Engineer: The target is a bacterial protein containing DUF497, with this sequence: MLFLYHLDVEFEFDPQKNETNKEKHSIDFETVKKLWAGFSVEFAVEHPIENRFAIIGKIEGKFYTAIYTLREERIRIISCRRSRTKEIKLYEKNFQKTKNT

The starting nanobody, numbered sequentially like the target, is: QVQLVESGGGLVQAGGSLRLSCAASGSLSEKLIMGWYRQAPGKERELVAAIFRFGSTSYADSVKGRFTISRDNAKNTVYLQMNSLKPEDTAVYYCNFLVRYVTGGRVTLRHYWGKGTPVTVSS

Predicted complex (target, then binder):
Amino acid sequence: MLFLYHLDVEFEFDPQKNETNKEKHSIDFETVKKLWAGFSVEFAVEHPIENRFAIIGKIEGKFYTAIYTLREERIRIISCRRSRTKEIKLYEKNFQKTKNT
Amino acid sequence: QVQLVESGGGLVQAGGSLRLSCAASGSLSEKLIMGWYRQAPGKERELVAAIFRFGSTSYADSVKGRFTISRDNAKNTVYLQMNSLKPEDTAVYYCNFLVRYVTGGRVTLRHYWGKGTPVTVSS
Repeated sequence: MLFLYHLDVEFEFDPQKNETNKEKHSIDFETVKKLWAGFSVEFAVEHPIENRFAIIGKIEGKFYTAIYTLREERIRIISCRRSRTKEIKLYEKNFQKTKNT
Repeated sequence: QVQLVESGGGLVQAGGSLRLSCAASGSLSEKLIMGWYRQAPGKERELVAAIFRFGSTSYADSVKGRFTISRDNAKNTVYLQMNSLKPEDTAVYYCNFLVRYVTGGRVTLRHYWGKGTPVTVSS
């Protein structure tokens, strides 16, 4: 690991969903926490029951999109998969905006 | 130390409007999320509105169309415009920033909370 991280925000998730996500998408939710450690792009997503959000970022050179919700001071991770082309383009567009010196 | 200070709360009649402000004192790193929560007596604190670093917004269903979140990043300030207020909006309103710090290869995420500003909507 080239850099260490310390997160003073708490994460939570359903252990069964974590196992299902690992089987289906080859990433577990402990690893998904790394999306908050680097550059990321976040936005609201529609959900019929609760407010949900997406975070797009890179973990070890690969693009991932995770779905999460906010539970007071906790980030609840719901799912994570490889990013789709439109999500990667959105990430790159916003990354370019931050490269000005 | 960073402190968040809310203002703009108070007593208002139903149908009225209020504008809440929340400003950070001190220097902040990257603000990932700026938002407003509220807590009514005997209830859990709930997210009311959030604005993300690149401008996406989210609202609780109960306030959509009536409340508008906005910000001034240069002043480290977030606003909540509350229109068409209802007695059900009565609560203490708290602002919250989620901030990311990167120092010497370490990354820290930190929540900052204001002390809250009371809003009372009378019928």

Analyst: Every structure and effect here is a prediction, and none rests on measured binding.

Engineer: Is L32->W + F54->V a gain or a loss for binding?

Analyst: A large predicted loss. The binder's F54, in CDR2, lies against target F39, V41, N94 and T98, while its L32, in CDR1, only grazes target E42. The variant has no reliable placement, and either change could be responsible.

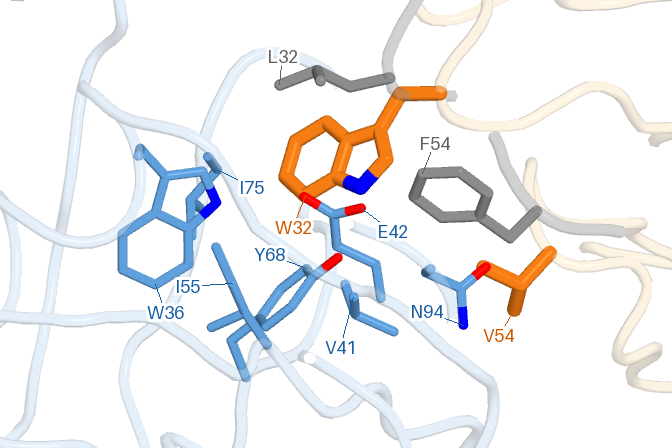
L32->W + F54->V near target V41, E42 and N94, with old side chains gray, new ones orange and target residues blue. Only one of the repeated predictions is pictured each time, with dashes for its possible hydrogen bonds; only those that persist from model to model count as bonds in the text.

Engineer: Does F54->L weaken or strengthen the association?

Analyst: It is predicted to weaken it. Leucine keeps target V41 and N94 but loses F39 and T98. The binder's R53 gains a hydrogen bond to the backbone of target S40, apparently without making up the difference.

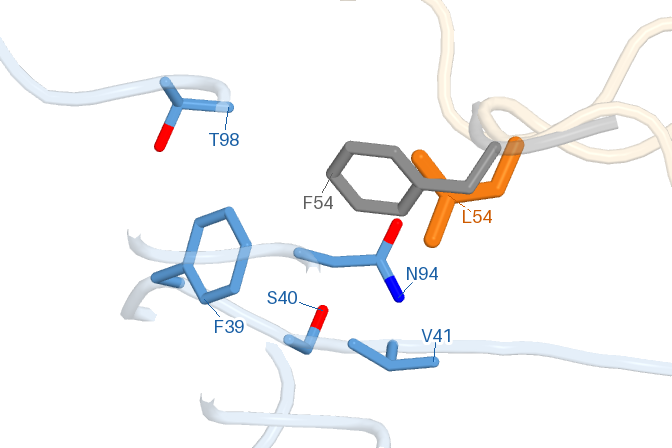
F54->L beside target F39, V41, N94 and T98.

Engineer: Give a verdict on R53->W + F54->N + L109->M + R110->E: tighter, looser or the same?

Analyst: Much looser, as modelled, with no dependable pose. Binder R53 is marginal, but F54 becomes small and polar, and in CDR3 the changes replace L109, which nestles against target L7, V9 and W36, and reverse the charge that pairs with target D8. The blame can't be divided.

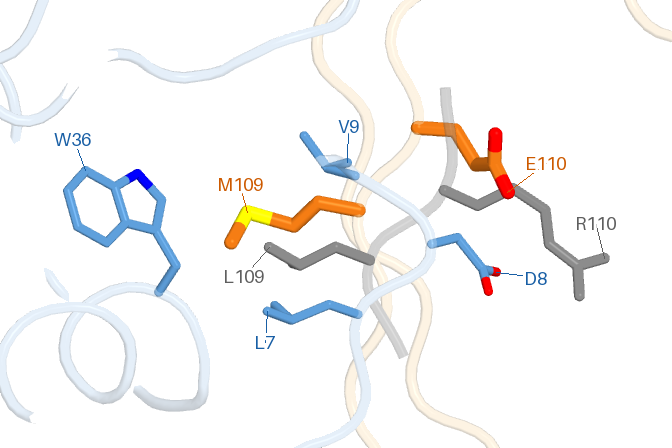
L109->M + R110->E beside target L7, D8, V9 and W36.

Engineer: Is F54->I a gain or a loss?

Analyst: A wash in the predictions, so the starting design remains the incumbent. Isoleucine keeps only target V41, and binder R53 again bonds to the target's S40 backbone. The contacts don't explain why it fares better than leucine.

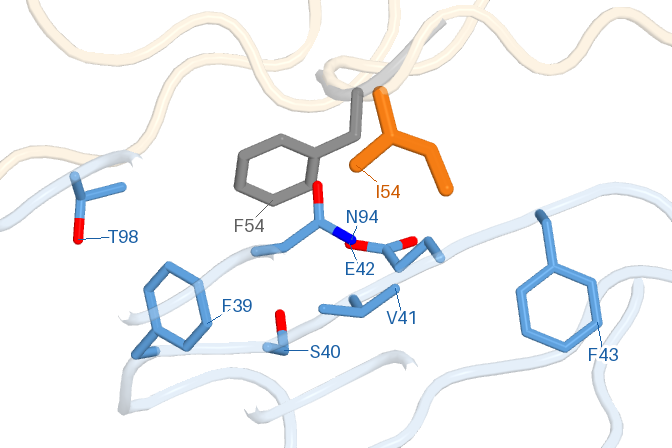
F54->I beside target F39, V41, N94 and T98.

Engineer: Does F54->T strengthen or weaken binding?

Analyst: The modelling says it weakens it, and the pose becomes uncertain. Threonine branches like isoleucine but is smaller and polar, so it may cover target V41 poorly.

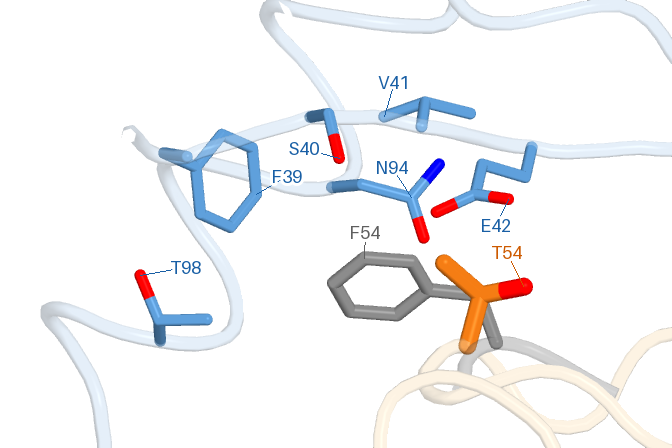
F54->T near target F39, V41 and N94.

Engineer: Your verdict on F54->M + R106->Q?

Analyst: Predicted looser, with no trustworthy placement. Binder R106, in CDR3, only brushes target L4. Trading the ring at 54 for a flexible chain is the likelier cause, though it isn't isolated.

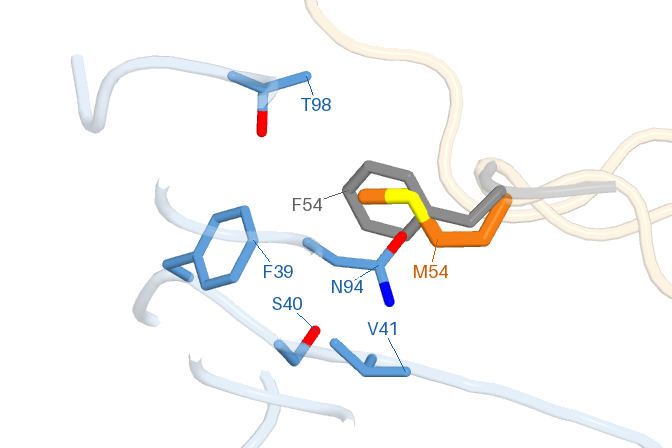
F54->M near target F39, V41 and T98.

Engineer: Gain or loss for S58->Y + T108->V?

Analyst: A large predicted gain, and this becomes the incumbent. In CDR2, tyrosine gives up serine's hydrogen bond to target N51 and lies against both N51 and F53, where a broad ring plausibly buries more surface. In CDR3, valine settles against target D8. The binder's Y59 loses its backbone bond to N51, but its E44 no longer sits near the like-charged target E72. Neither change can claim the credit from this design alone.

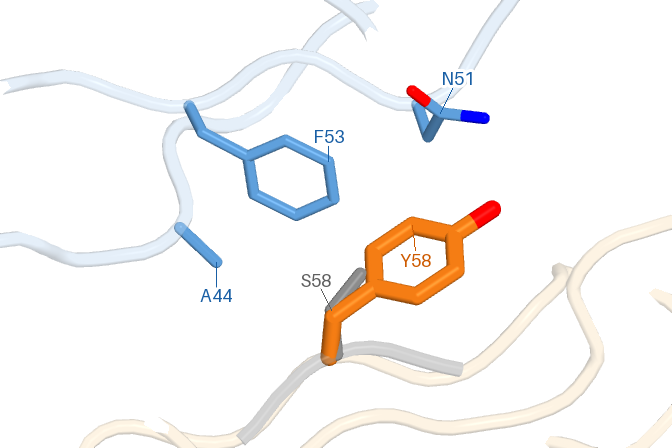
S58->Y beside target A44, N51 and F53.

Engineer: Does Y58->T + L98->A + R100->N + L109->Y weaken or strengthen the association?

Analyst: It weakens it greatly in the predictions, leaving no credible pose. Binder L98 hardly reaches the target, but the other changes remove the ring at 58, replace the arginine bonded to target G38's backbone, and may crowd the spot beside target W36. Any of these could contribute.

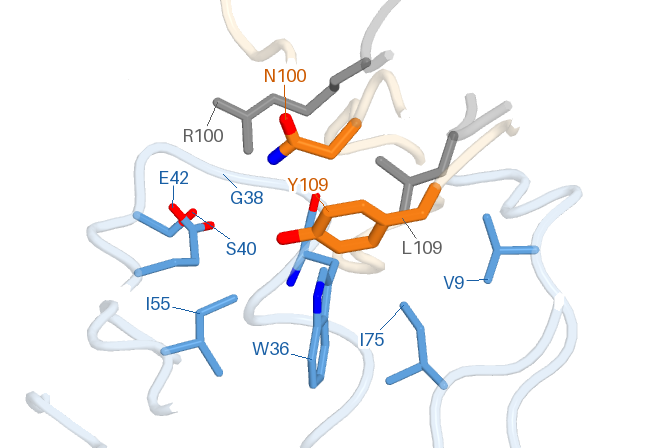
R100->N + L109->Y near target V9, W36, G38 and S40, with the variant laid onto the earlier design's pose.

Engineer: Tighter, looser or the same with S56->Y + Y58->K?

Analyst: Modelled as much looser. Tyrosine at 56, in CDR2, stays against target F43 but swaps serine's hydrogen bond to the A44 backbone for one to N94. Lysine reaches target A44 and N51 and misses F53. Farther away, binder L109 loses its backbone pairing with target D8, which suggests a disturbance across the interface.

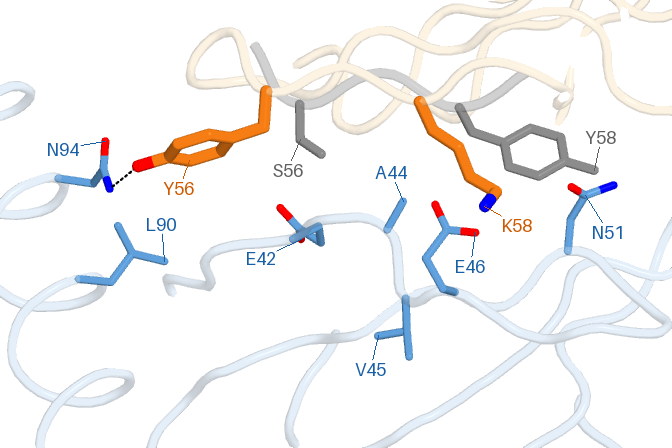
S56->Y + Y58->K near target A44, N51 and N94.

Engineer: Is F54->L + L98->I + V107->L + L109->V a gain or a loss?

Analyst: A predicted loss, in a different pose. In the incumbent, binder V107 and L109 pair backbone to backbone with target H6 and D8. Their replacements sit by target E42 instead, while residue 54 moves to target V9 and E10 and residue 98 to G38. Such a rearrangement says little about any single side chain.

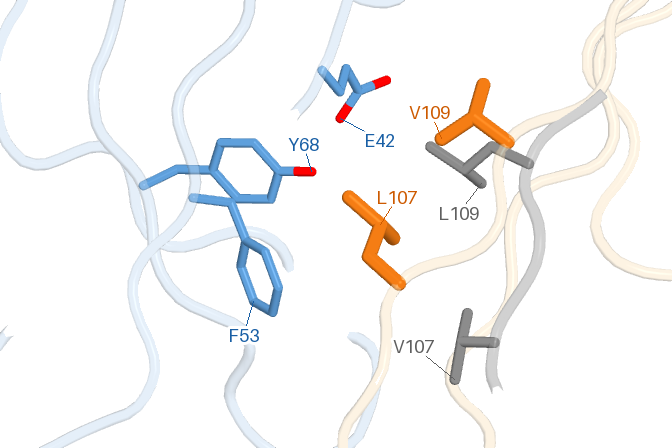
V107->L + L109->V beside target E42, F53 and Y68, with the old binder laid onto the new pose.

Engineer: Does Y58->A + V108->T strengthen or weaken binding?

Analyst: It is computed to weaken it sharply. Threonine still meets target D8 as valine does, whereas alanine leaves target N51 and scarcely reaches F53. That points toward the missing ring, without proving it.

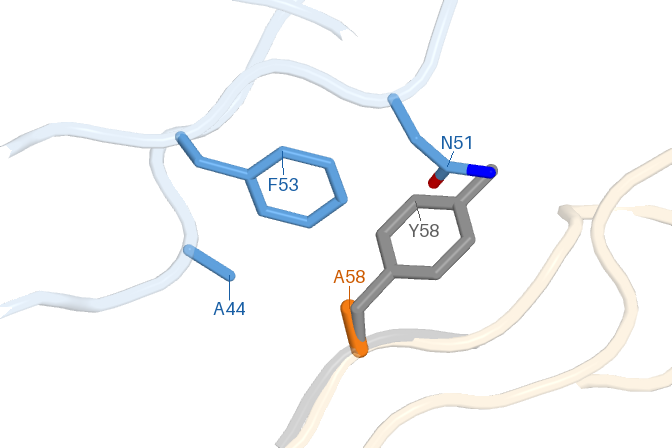
Y58->A beside target A44, N51 and F53.

Engineer: And the verdict on Y58->A + H111->S?

Analyst: Predicted looser. Alanine again leaves target N51 and F53 largely uncovered, and serine at 111, in CDR3, keeps little of histidine's contact with target E73. The contacts don't show why this pair costs less than the previous one.

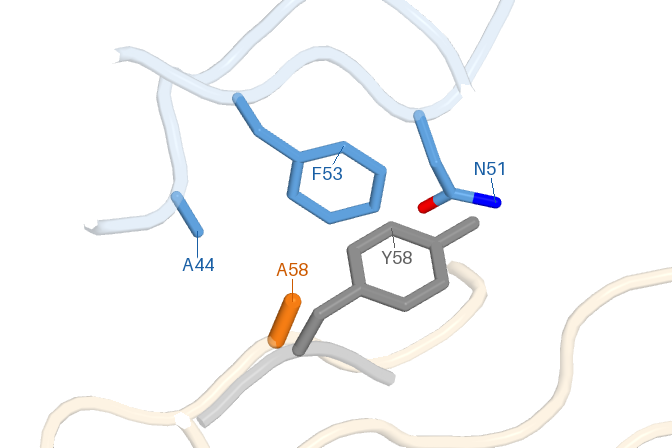
Y58->A near target N51 and F53.

Engineer: Is H111->F a gain or a loss?

Analyst: A predicted gain, carried forward as the incumbent. Histidine rests only against target E73; phenylalanine keeps that contact and adds V9 and L70. A nonpolar ring probably suits those greasy neighbours better. The binder's R100 also picks up a hydrogen bond to target S40.

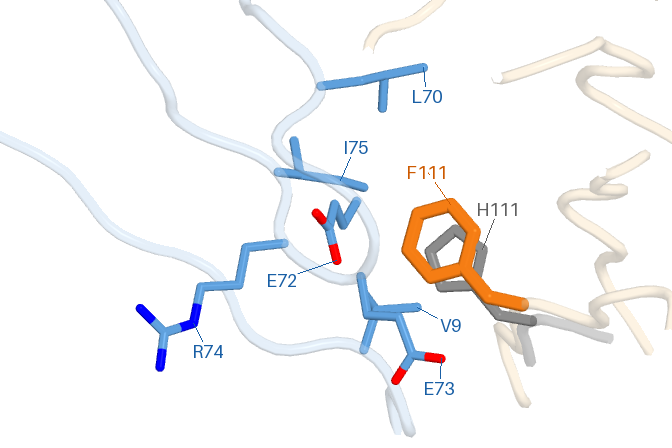
H111->F beside target V9, L70, E73 and I75.

Engineer: Does S29->G + R53->L + Y58->S + V108->T weaken or strengthen the association?

Analyst: It weakens it heavily, as modelled. Binder position 29 stays clear of the target, 53 loses only fleeting contacts, and 108 moves against target D8. Serine at 58 abandons target N51 and F53, which makes it the main suspect.

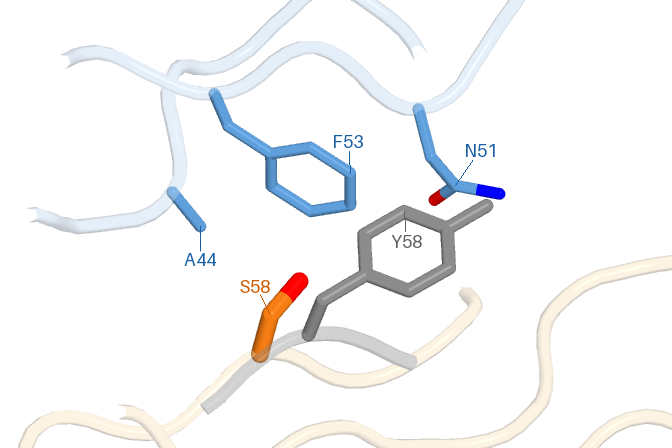
Y58->S near target A44, N51 and F53.

Engineer: Give a verdict on I33->H + M34->Q + Y101->D + V108->T.

Analyst: Predicted tighter, so all these changes enter the incumbent. Histidine at 33, in CDR1, meets target L70 just as isoleucine does. Positions 34 and 101 make no lasting contact, and 108 is peripheral. Elsewhere, binder R100 gains target A37, V107 gains Y5, and L109 adds backbone pairing with H6. CDR3 may be better seated, but no single change can be credited.

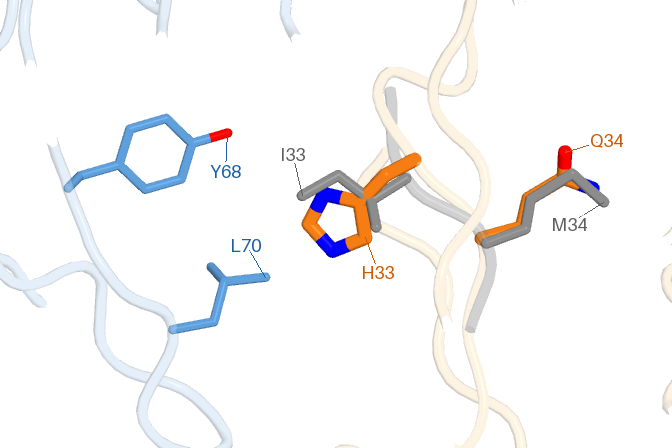
I33->H + M34->Q near target Y68 and L70.

Engineer: Gain or loss for Y58->I?

Analyst: A large predicted loss, and this time position 58 is isolated. Isoleucine still touches target N51 and F53 and adds A44, so mere contact isn't enough. I infer that tyrosine's flat ring, perhaps with its hydroxyl, fits this surface in a way a branched chain can't.

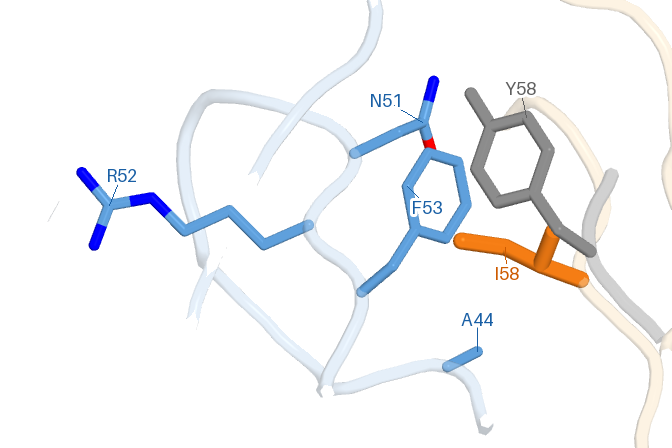
Y58->I beside target A44, N51 and F53.

Engineer: Does R100->G strengthen or weaken binding?

Analyst: It is expected to weaken it greatly. The binder's arginine hydrogen-bonds to target S40 and the backbone of W36 and G38, and lies along A37; glycine loses all of that. Binder V107 also loses its pairing with target L4. A long hydrogen-bond donor seems to anchor CDR3 here, and glycine may also loosen the loop.

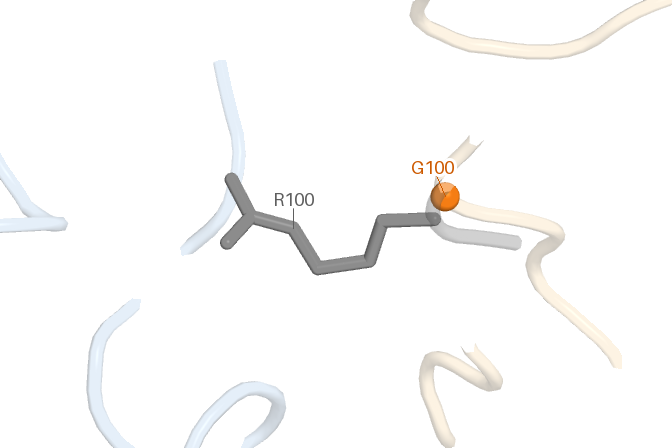
R100->G with the old binder laid onto the new pose, and no target residue near enough to be drawn.

Engineer: Tighter, looser or the same with F52->G?

Analyst: Looser, by prediction. This CDR2 ring covers target E42 and F53, and glycine reaches neither. The binder's H33 gains contact with F53 and a hydrogen bond to target Y68, but apparently can't replace the lost packing.

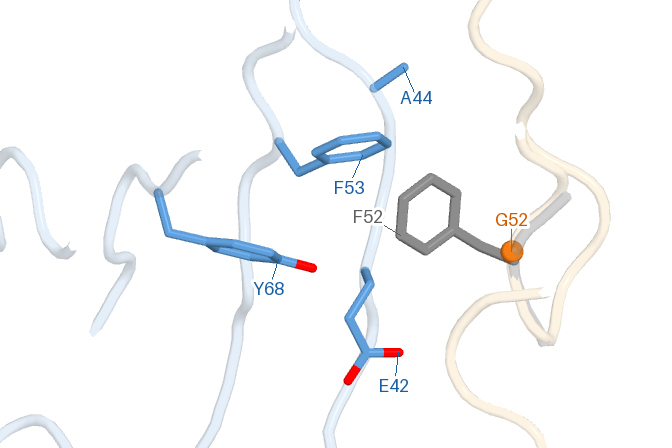
F52->G near target E42, F53 and Y68.

Engineer: Is Y58->F + F111->I a gain or a loss?

Analyst: A predicted loss, so the incumbent stands. Phenylalanine at 58 leaves target N51 and F53 for A44, and binder S56 loses its hold on target F43 and A44. Isoleucine at 111 keeps target V9 and E73 but exchanges I75 for R74. Tyrosine's hydroxyl may help position its ring, though the paired change leaves that unsettled.

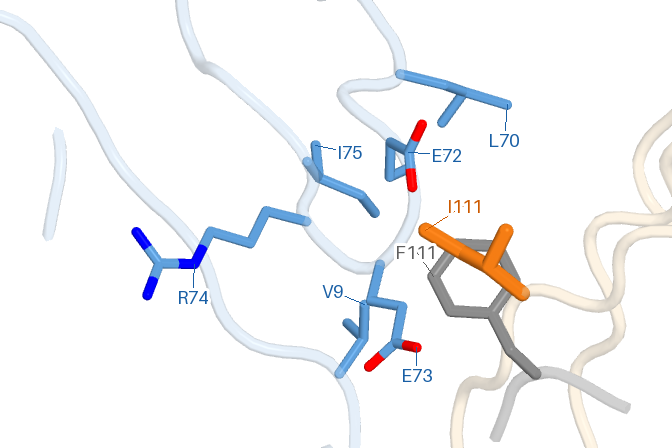
F111->I beside target V9, E73, R74 and I75.

Engineer: Which design comes out best overall?

Analyst: The one carrying I33->H + M34->Q + S58->Y + Y101->D + H111->F, with position 108 back at threonine. It is predicted to bind far better than the starting design, and its modelled interface is confident.

Its sequence is: QVQLVESGGGLVQAGGSLRLSCAASGSLSEKLHQGWYRQAPGKERELVAAIFRFGSTYYADSVKGRFTISRDNAKNTVYLQMNSLKPEDTAVYYCNFLVRDVTGGRVTLRFYWGKGTPVTVSS

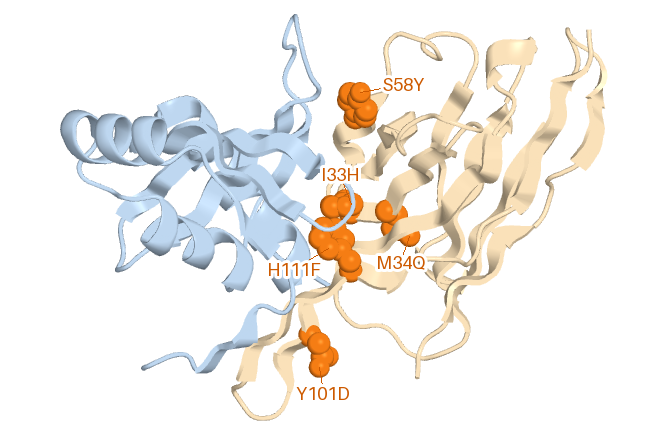
The whole final complex, with the target pale blue, the binder pale orange and side chains that differ from the start as orange spheres.

Engineer: What does this target want from a binder?

Analyst: In CDR2, the predictions favor aromatic cover: tyrosine at 58 against target N51 and F53, phenylalanine at 52 over E42 and F53, and phenylalanine at 54 by F39 and V41, where only isoleucine holds level. Binder S56 adds a hydrogen bond to the target's A44 backbone.

In CDR3, they favor arginine at 100 to bond with target W36, G38 and S40, and phenylalanine at 111 against V9, E73 and I75. The best design also keeps V107 and L109, whose backbones pair with the target from L4 to D8, although neither is changed alone. Its framework contributes too, with W113 at target E72 and E73 and K64 forming a salt bridge to target E46.

They argue against glycine at 52 or 100, leucine or a small polar residue at 54, and replacing the tyrosine at 58, even with a hydrophobic side chain that touches the same target residues.